Scientist: The target is a bacterial gamma-butyrobetaine hydroxylase-like N-terminal domain-containing protein: MTMSNNLFIKEFETMNDFILVSFSDETESIIPLEILRKKCPCADCSGEVDALGNLYKGPTKKLNDSSFQINGIQPVGYYGLRPFWKDGHSTGIFTIELLKELSE

The starting design is an 85-residue minibinder: SSSIAKIILKELEEHLRIMKRKLKFFKNKRRRRIFEMLAAILDRFIAEARRKVNSKSARVQRDLQNSLRLFLKAIRIIIRQIDAQ

Predicted starting complex, target first:
């Protein structure tokens, strides 16, 4: 895998209600934690797409206050962040592309 | 000291006023909704900061100043992003 020297996550900061992510291209993403959680890319949150393009999602899990609070964030290489939510959810990895998309 | 937090809080309040004014003319509906969510977060933080700004606790003052600086950094970035529309 070829990794661009120009695009990686430099740093991130969390507050109770948002995350601030700084990238190597001198841009930033500021994302409310509500948006981050609701747009979690894992299969349980976003569903799976079959070969015909149909989206299949299981029953929507009821979210509570702890679903929008972060215990921690694990960097994934130089290209992603994996939040550990207080409700125990931790299966989503937010790539740079997704983080930028969510702040646009 | 409490005067440092008060200075930063006043600056944050002014920036939020500017942000809200600019959002009235922001056209992209999805992005405006996101910015409005961020403005609401800032409103709630400012209310909390006002309740703490006169605290004599050194720990409360230090934590408040750190939070105020982060929010001030964030709102400056947000305003720049709004202006770049």
């Amino acid at each position: 895998m070829t990794m661009s020297n120009n695009l990686f996550i430099k740093e991130f900061e969390t507050m109770n209600d948002f995350i601030l992510v700084s990238f190597s291209d001198e841009t930033e993403s500021i994302i409310p934690l509500e948006i981050l959680r609701k747009k979690c890319p894992c299969a349980d949150c976003s569903g799976e797409v079959d070969a015909l393009g149909n989206l299949y999602k299981g029953p929507t899990k009821k979210l509570n206050d702890s679903s929008f609070q972060i215990n921690g964030i694990q960097p994934v290489g130089y290209y992603g962040l994996r939040p550990f939510w207080k409700d125990g959810h931790s299966t989503g990895i937010f790539t740079i592309e997704l983080l930028k998309e969510l702040s646009e | 000291s409490s005067s440092i937090a008060k200075i930063i809080l006043k600056e944050l309040e002014e920036h939020l006023r500017i942000m809200k004014r600019k959002l009235k003319f922001f056209k992209n509906k999805r992005r405006r909704r996101i910015f409005e969510m961020l403005a609401a977060i800032l409103d709630r933080f400012i209310a909390e900061a006002r309740r703490k700004v006169n605290s004599k606790s050194a720990r409360v003052q230090r934590d408040l100043q750190n939070s105020l600086r982060l929010f001030l950094k964030a709102i400056r970035i947000i305003i720049r992003q709004i202006d770049a529309q």

How does it sit?

Colleague: Its second and third helices lie across the target's nonpolar F18, L20, I30 and P32, with acidic target residues around the edge. The structures here are computed rather than measured, so every effect on binding is a prediction.

Scientist: Take each binder mutant against the baseline, meaning the best design so far. What does R31G do?

Colleague: R31 hydrogen-bonds to the target's S103 backbone and rests against E104. The predicted effect is strongly negative. No reliable binding pose emerges, perhaps because glycine both removes the side chain and loosens the helix.

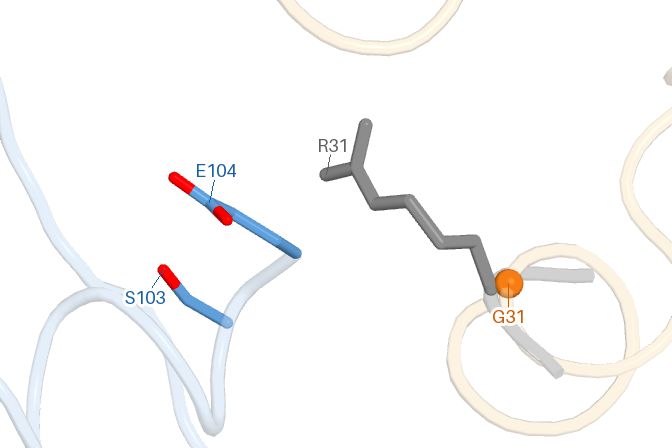
R31G overlaid on the baseline pose near target S103 and E104, with the old side chain gray, the new one orange and target residues blue. The close-ups each come from a single predicted structure, whose polar contacts are dashed; the text counts only contacts that most of the models share.

Scientist: What about R30H with I41Y?

Colleague: R30 hydrogen-bonds to the target's E104 backbone, and I41 touches its D17, F18 and P32. Together they have a negative predicted effect. The pose is uncertain; histidine may lack reach or tyrosine may crowd the site, but neither is tested alone.

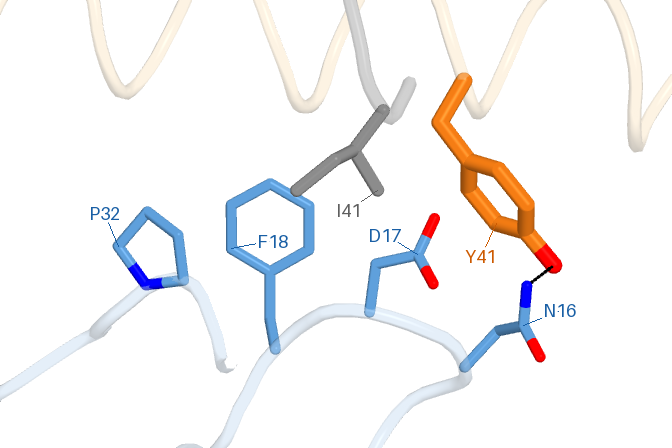
I41Y beside target N16, D17, F18 and P32.

Scientist: And K73E?

Colleague: K73 forms a salt bridge with target E11 and lies against L20. Reversing its charge is strongly negative in the prediction. The new contacts are unresolved, but glutamate would probably repel E11.

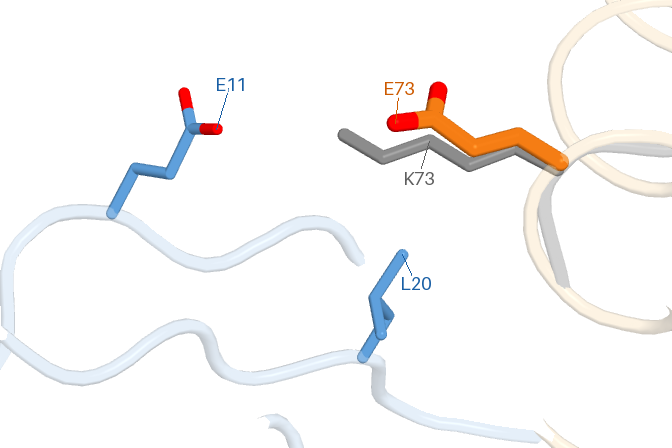
K73E overlaid on the baseline pose, with target E11 and L20.

Scientist: How does L38R fare?

Colleague: L38 sits on the target's I30 and P32. The predicted effect is large and negative. No dependable pose results, plausibly because burying a charge against nonpolar side chains is costly.

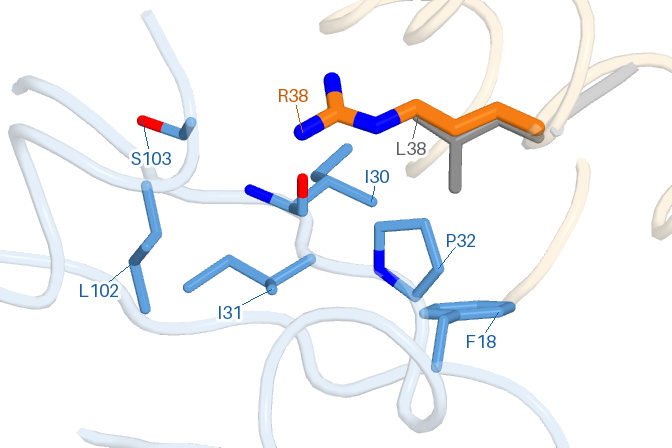
L38R overlaid on the baseline pose near target F18, I30 and P32.

Scientist: What happens with Q81E?

Colleague: Q81 hydrogen-bonds to the backbone of target E28. The prediction is sharply negative, and the placement becomes uncertain. Glutamate has a similar shape, but it cannot donate a hydrogen bond and may be repelled by E28.

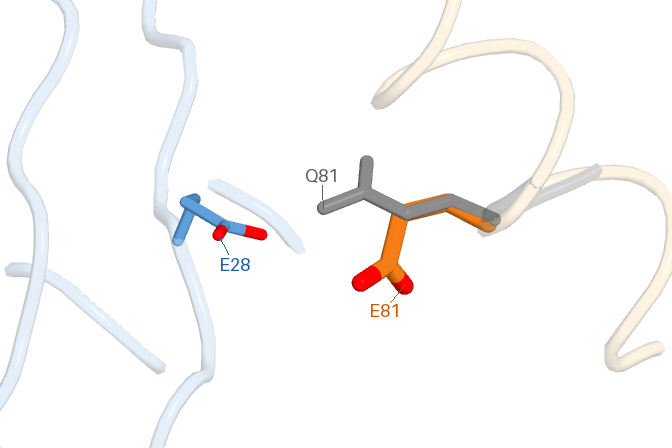
Q81E overlaid on the baseline pose beside target E28.

Scientist: And F71V?

Colleague: F71 lies against the target's M15 and F18. This replacement has a negative predicted effect. With no trustworthy pose, I can only infer that valine is too short to cover them.

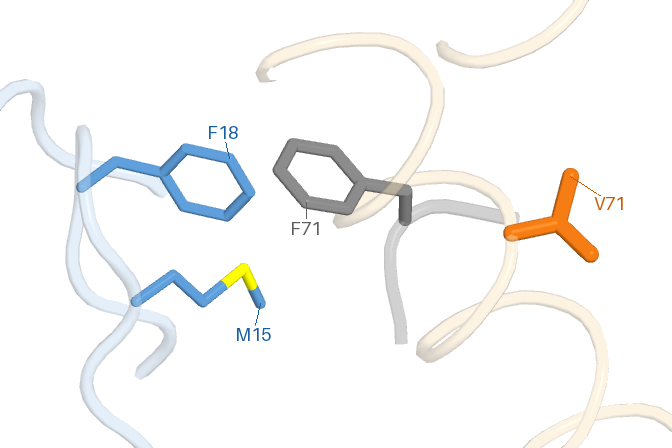
F71V with target M15 and F18.

Scientist: What does A74E do?

Colleague: A74 touches target F18. The effect is predicted to be strongly negative. No clear arrangement emerges; the spot probably cannot accommodate a longer, charged side chain.

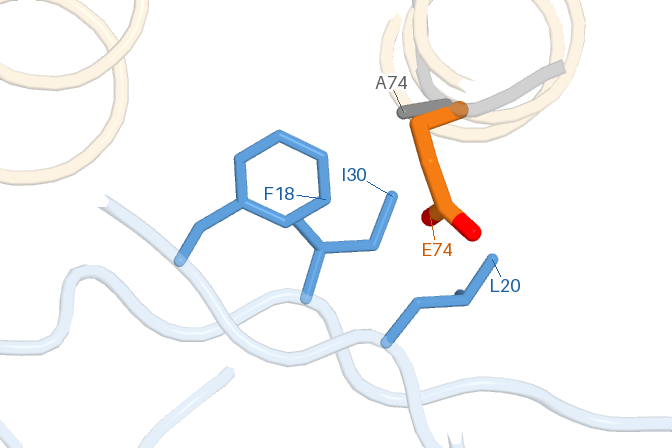
A74E overlaid on the baseline pose among target F18, L20 and I30.

Scientist: Suppose A74E comes with I77R?

Colleague: Beside A74's contact with target F18, I77 spans the target's L20, E28 and I30. The predicted effect is again strongly negative, with no settled pose. Arginine could in principle pair with E28, but the mutant likely puts too much charge on a nonpolar surface.

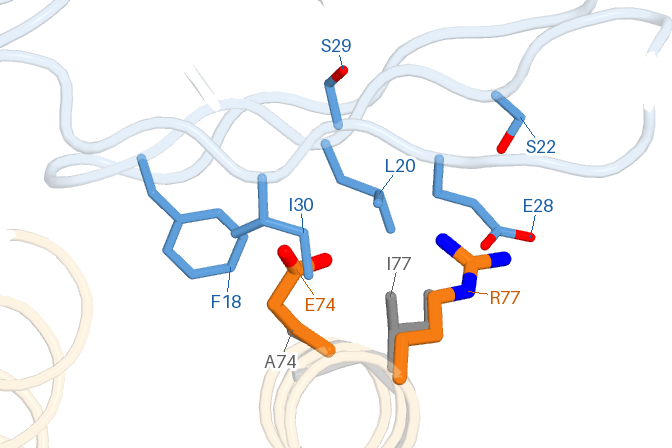
A74E and I77R overlaid on the baseline pose near target F18, L20, E28 and I30.

Scientist: What about F71Q with K73L?

Colleague: F71 covers target M15 and F18, while K73 meets target E11 and L20. The pair has a large negative predicted effect. Its pose is unreliable, and losing the ring, the positive charge or both could be responsible.

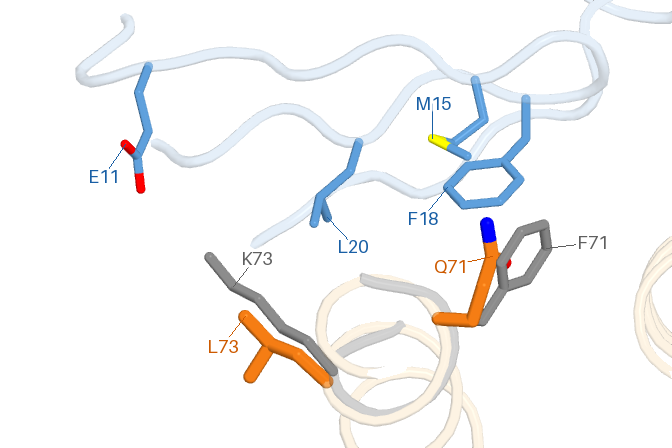
F71Q and K73L overlaid on the baseline pose, with target E11, M15, F18 and L20.

Scientist: And I34T with L38A?

Colleague: Both original residues touch target P32, and L38 also reaches target I30. The prediction comes out heavily negative. The contacts cannot be assigned, but smaller side chains probably leave this patch poorly covered. Their separate shares are unknown.

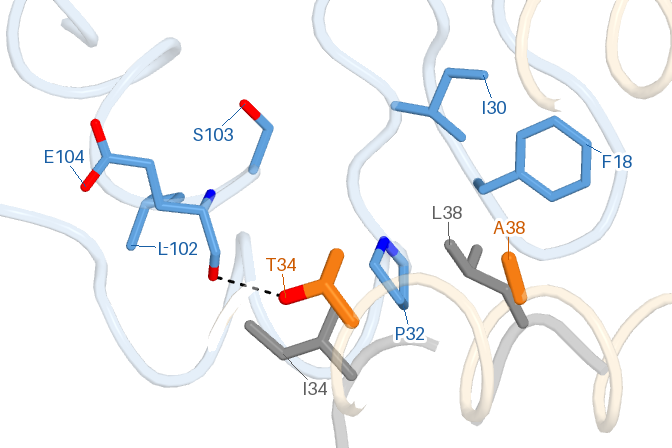
I34T and L38A near target F18, I30 and P32.

Scientist: How about I41L with I78Q?

Colleague: I41 meets target D17, F18 and P32, and I78 rests on target I30. Their joint predicted effect is strongly negative, without a convincing pose. A polar amide may suit I30 poorly, though leucine's different branching could also matter.

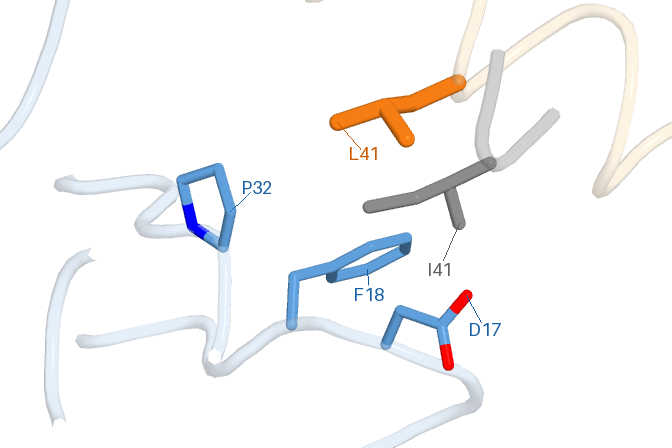
I41L beside target D17, F18 and P32.

Scientist: And I41L with R44E?

Colleague: I41 has those same neighbors, while R44 only grazes target D17. Here too the predicted effect is strongly negative, and the placement is doubtful. Glutamate might repel D17, but I41L appears in both mutants and may contribute.

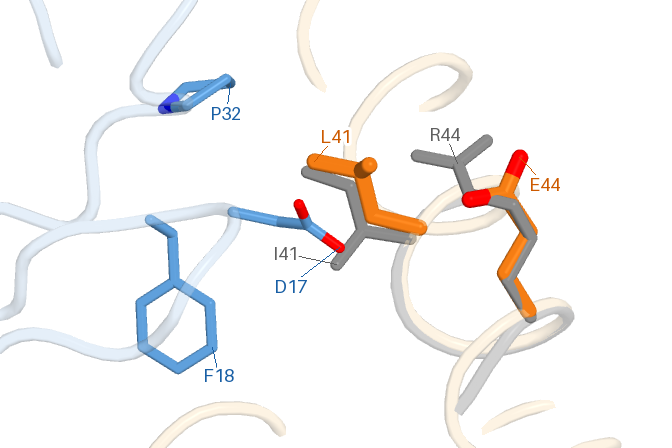
I41L and R44E overlaid on the baseline pose near target D17, F18 and P32.

Scientist: What does L70K do?

Colleague: In the baseline, still the starting design, L70 touches target E13 and M15. The predicted effect is positive, so this mutant becomes the baseline. Lysine keeps those contacts and adds a salt bridge to E13, which suggests it suits the acidic edge. Elsewhere, binder L38 gains contact with target F18, and binder R31 loses its hydrogen bond to S103.

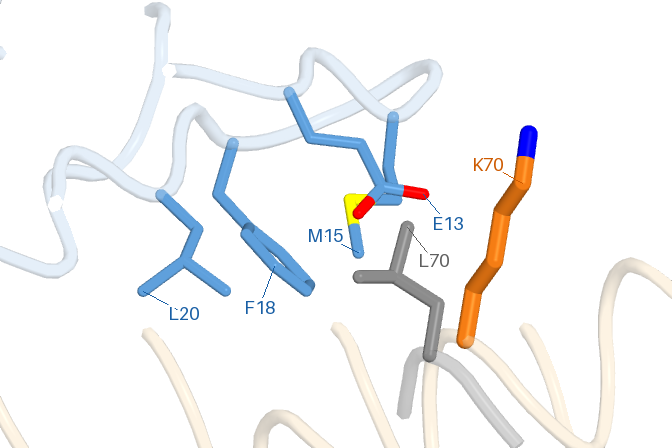
L70K with target E13, M15, F18 and L20.

Scientist: What about F71Y with I78L?

Colleague: F71 contacts target M15 and F18, and I78 contacts target I30. The prediction is strongly positive, and both replacements join L70K in the baseline. The new side chains keep the same partners, while binder K70 loses its salt bridge to E13. A better fit is possible, but these contacts don't explain the gain.

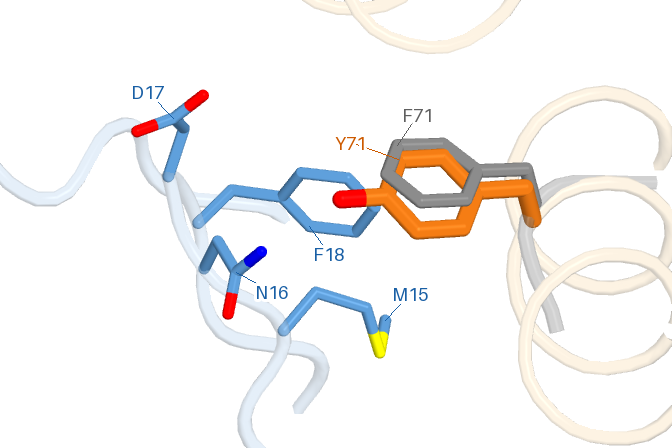
F71Y beside target M15, N16, D17 and F18.

Scientist: And R32K with L78I?

Colleague: R32 has no lasting contact with the target, and L78 lies on target I30. The predicted effect is roughly neutral, so the baseline stays. K32 also makes no consistent contact, I78 still meets I30, and binder R30 gains a hydrogen bond to the target's E101 backbone. Since restoring isoleucine changes little, F71Y probably supplies most of the previous gain, unless R32K masks a loss.

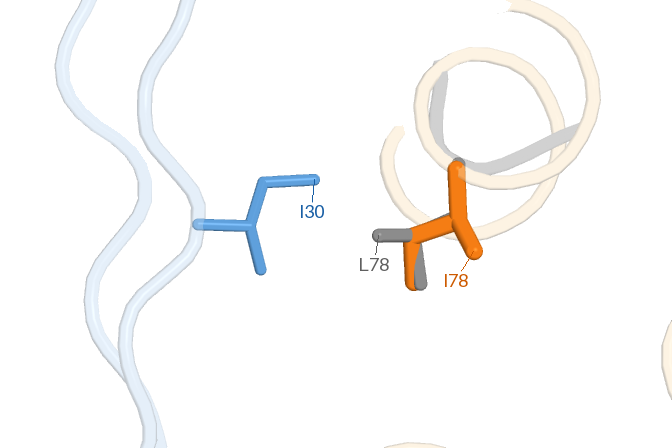
L78I against target I30.

Scientist: How does I41A with L42F fare?

Colleague: I41 now touches target D17 and F18, while L42 has no regular partner there. The pair's predicted effect is positive, and both are kept. A41 retains those contacts, F42 reaches target F18, and binder E48 gains a hydrogen bond to target N16. Alanine may make room for the neighboring ring, but neither replacement can be credited alone.

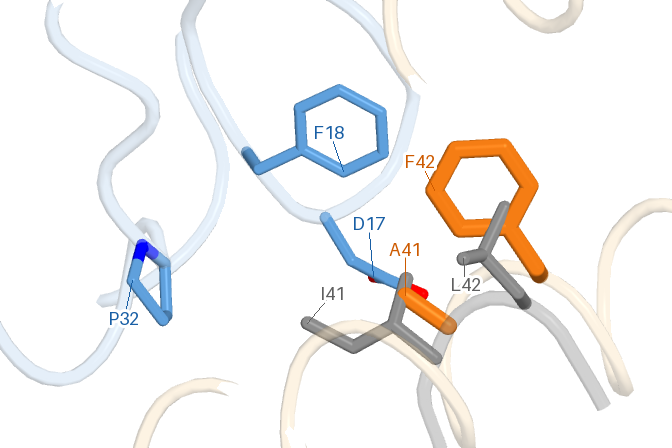
I41A and L42F with target D17, F18 and P32.

Scientist: Which design is best overall?

Colleague: The one carrying I41A, L42F, L70K, F71Y and I78L: SSSIAKIILKELEEHLRIMKRKLKFFKNKRRRRIFEMLAAAFDRFIAEARRKVNSKSARVQRDLQNSLRKYLKAIRILIRQIDAQ

Against the start, its predicted effect is strongly positive, and its interface is modeled with confidence. Binder Y71 hydrogen-bonds to the target's N16 backbone, R44 forms a salt bridge with target D17, and K73 pairs with target E11 and E13.

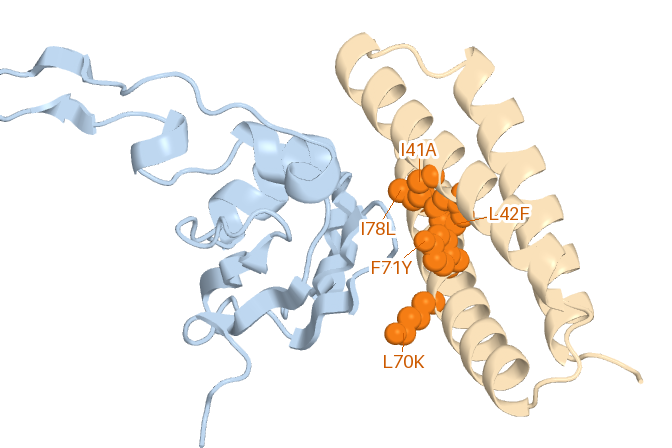
The whole final complex, with the target pale blue, the binder pale orange and side chains that differ from the start as orange spheres.

Scientist: So what does this target want from a binder?

Colleague: The predictions favor a nonpolar center. Binder I34, M37 and L38 cover target P32, while I77 and either leucine or isoleucine at 78 cover target I30. Around target F18, they favor a small A74, tyrosine at 71, and A41 paired with F42.

At the acidic rim, they favor positive side chains at binder positions 44, 70, 73 and 80, with R30 and R31 near the target's C-terminus and glutamine at 81 for its backbone hydrogen bond. They argue against charge at 38 or 74, glutamate at 73 or 81, glycine at 31, and a small side chain in place of the ring at 71.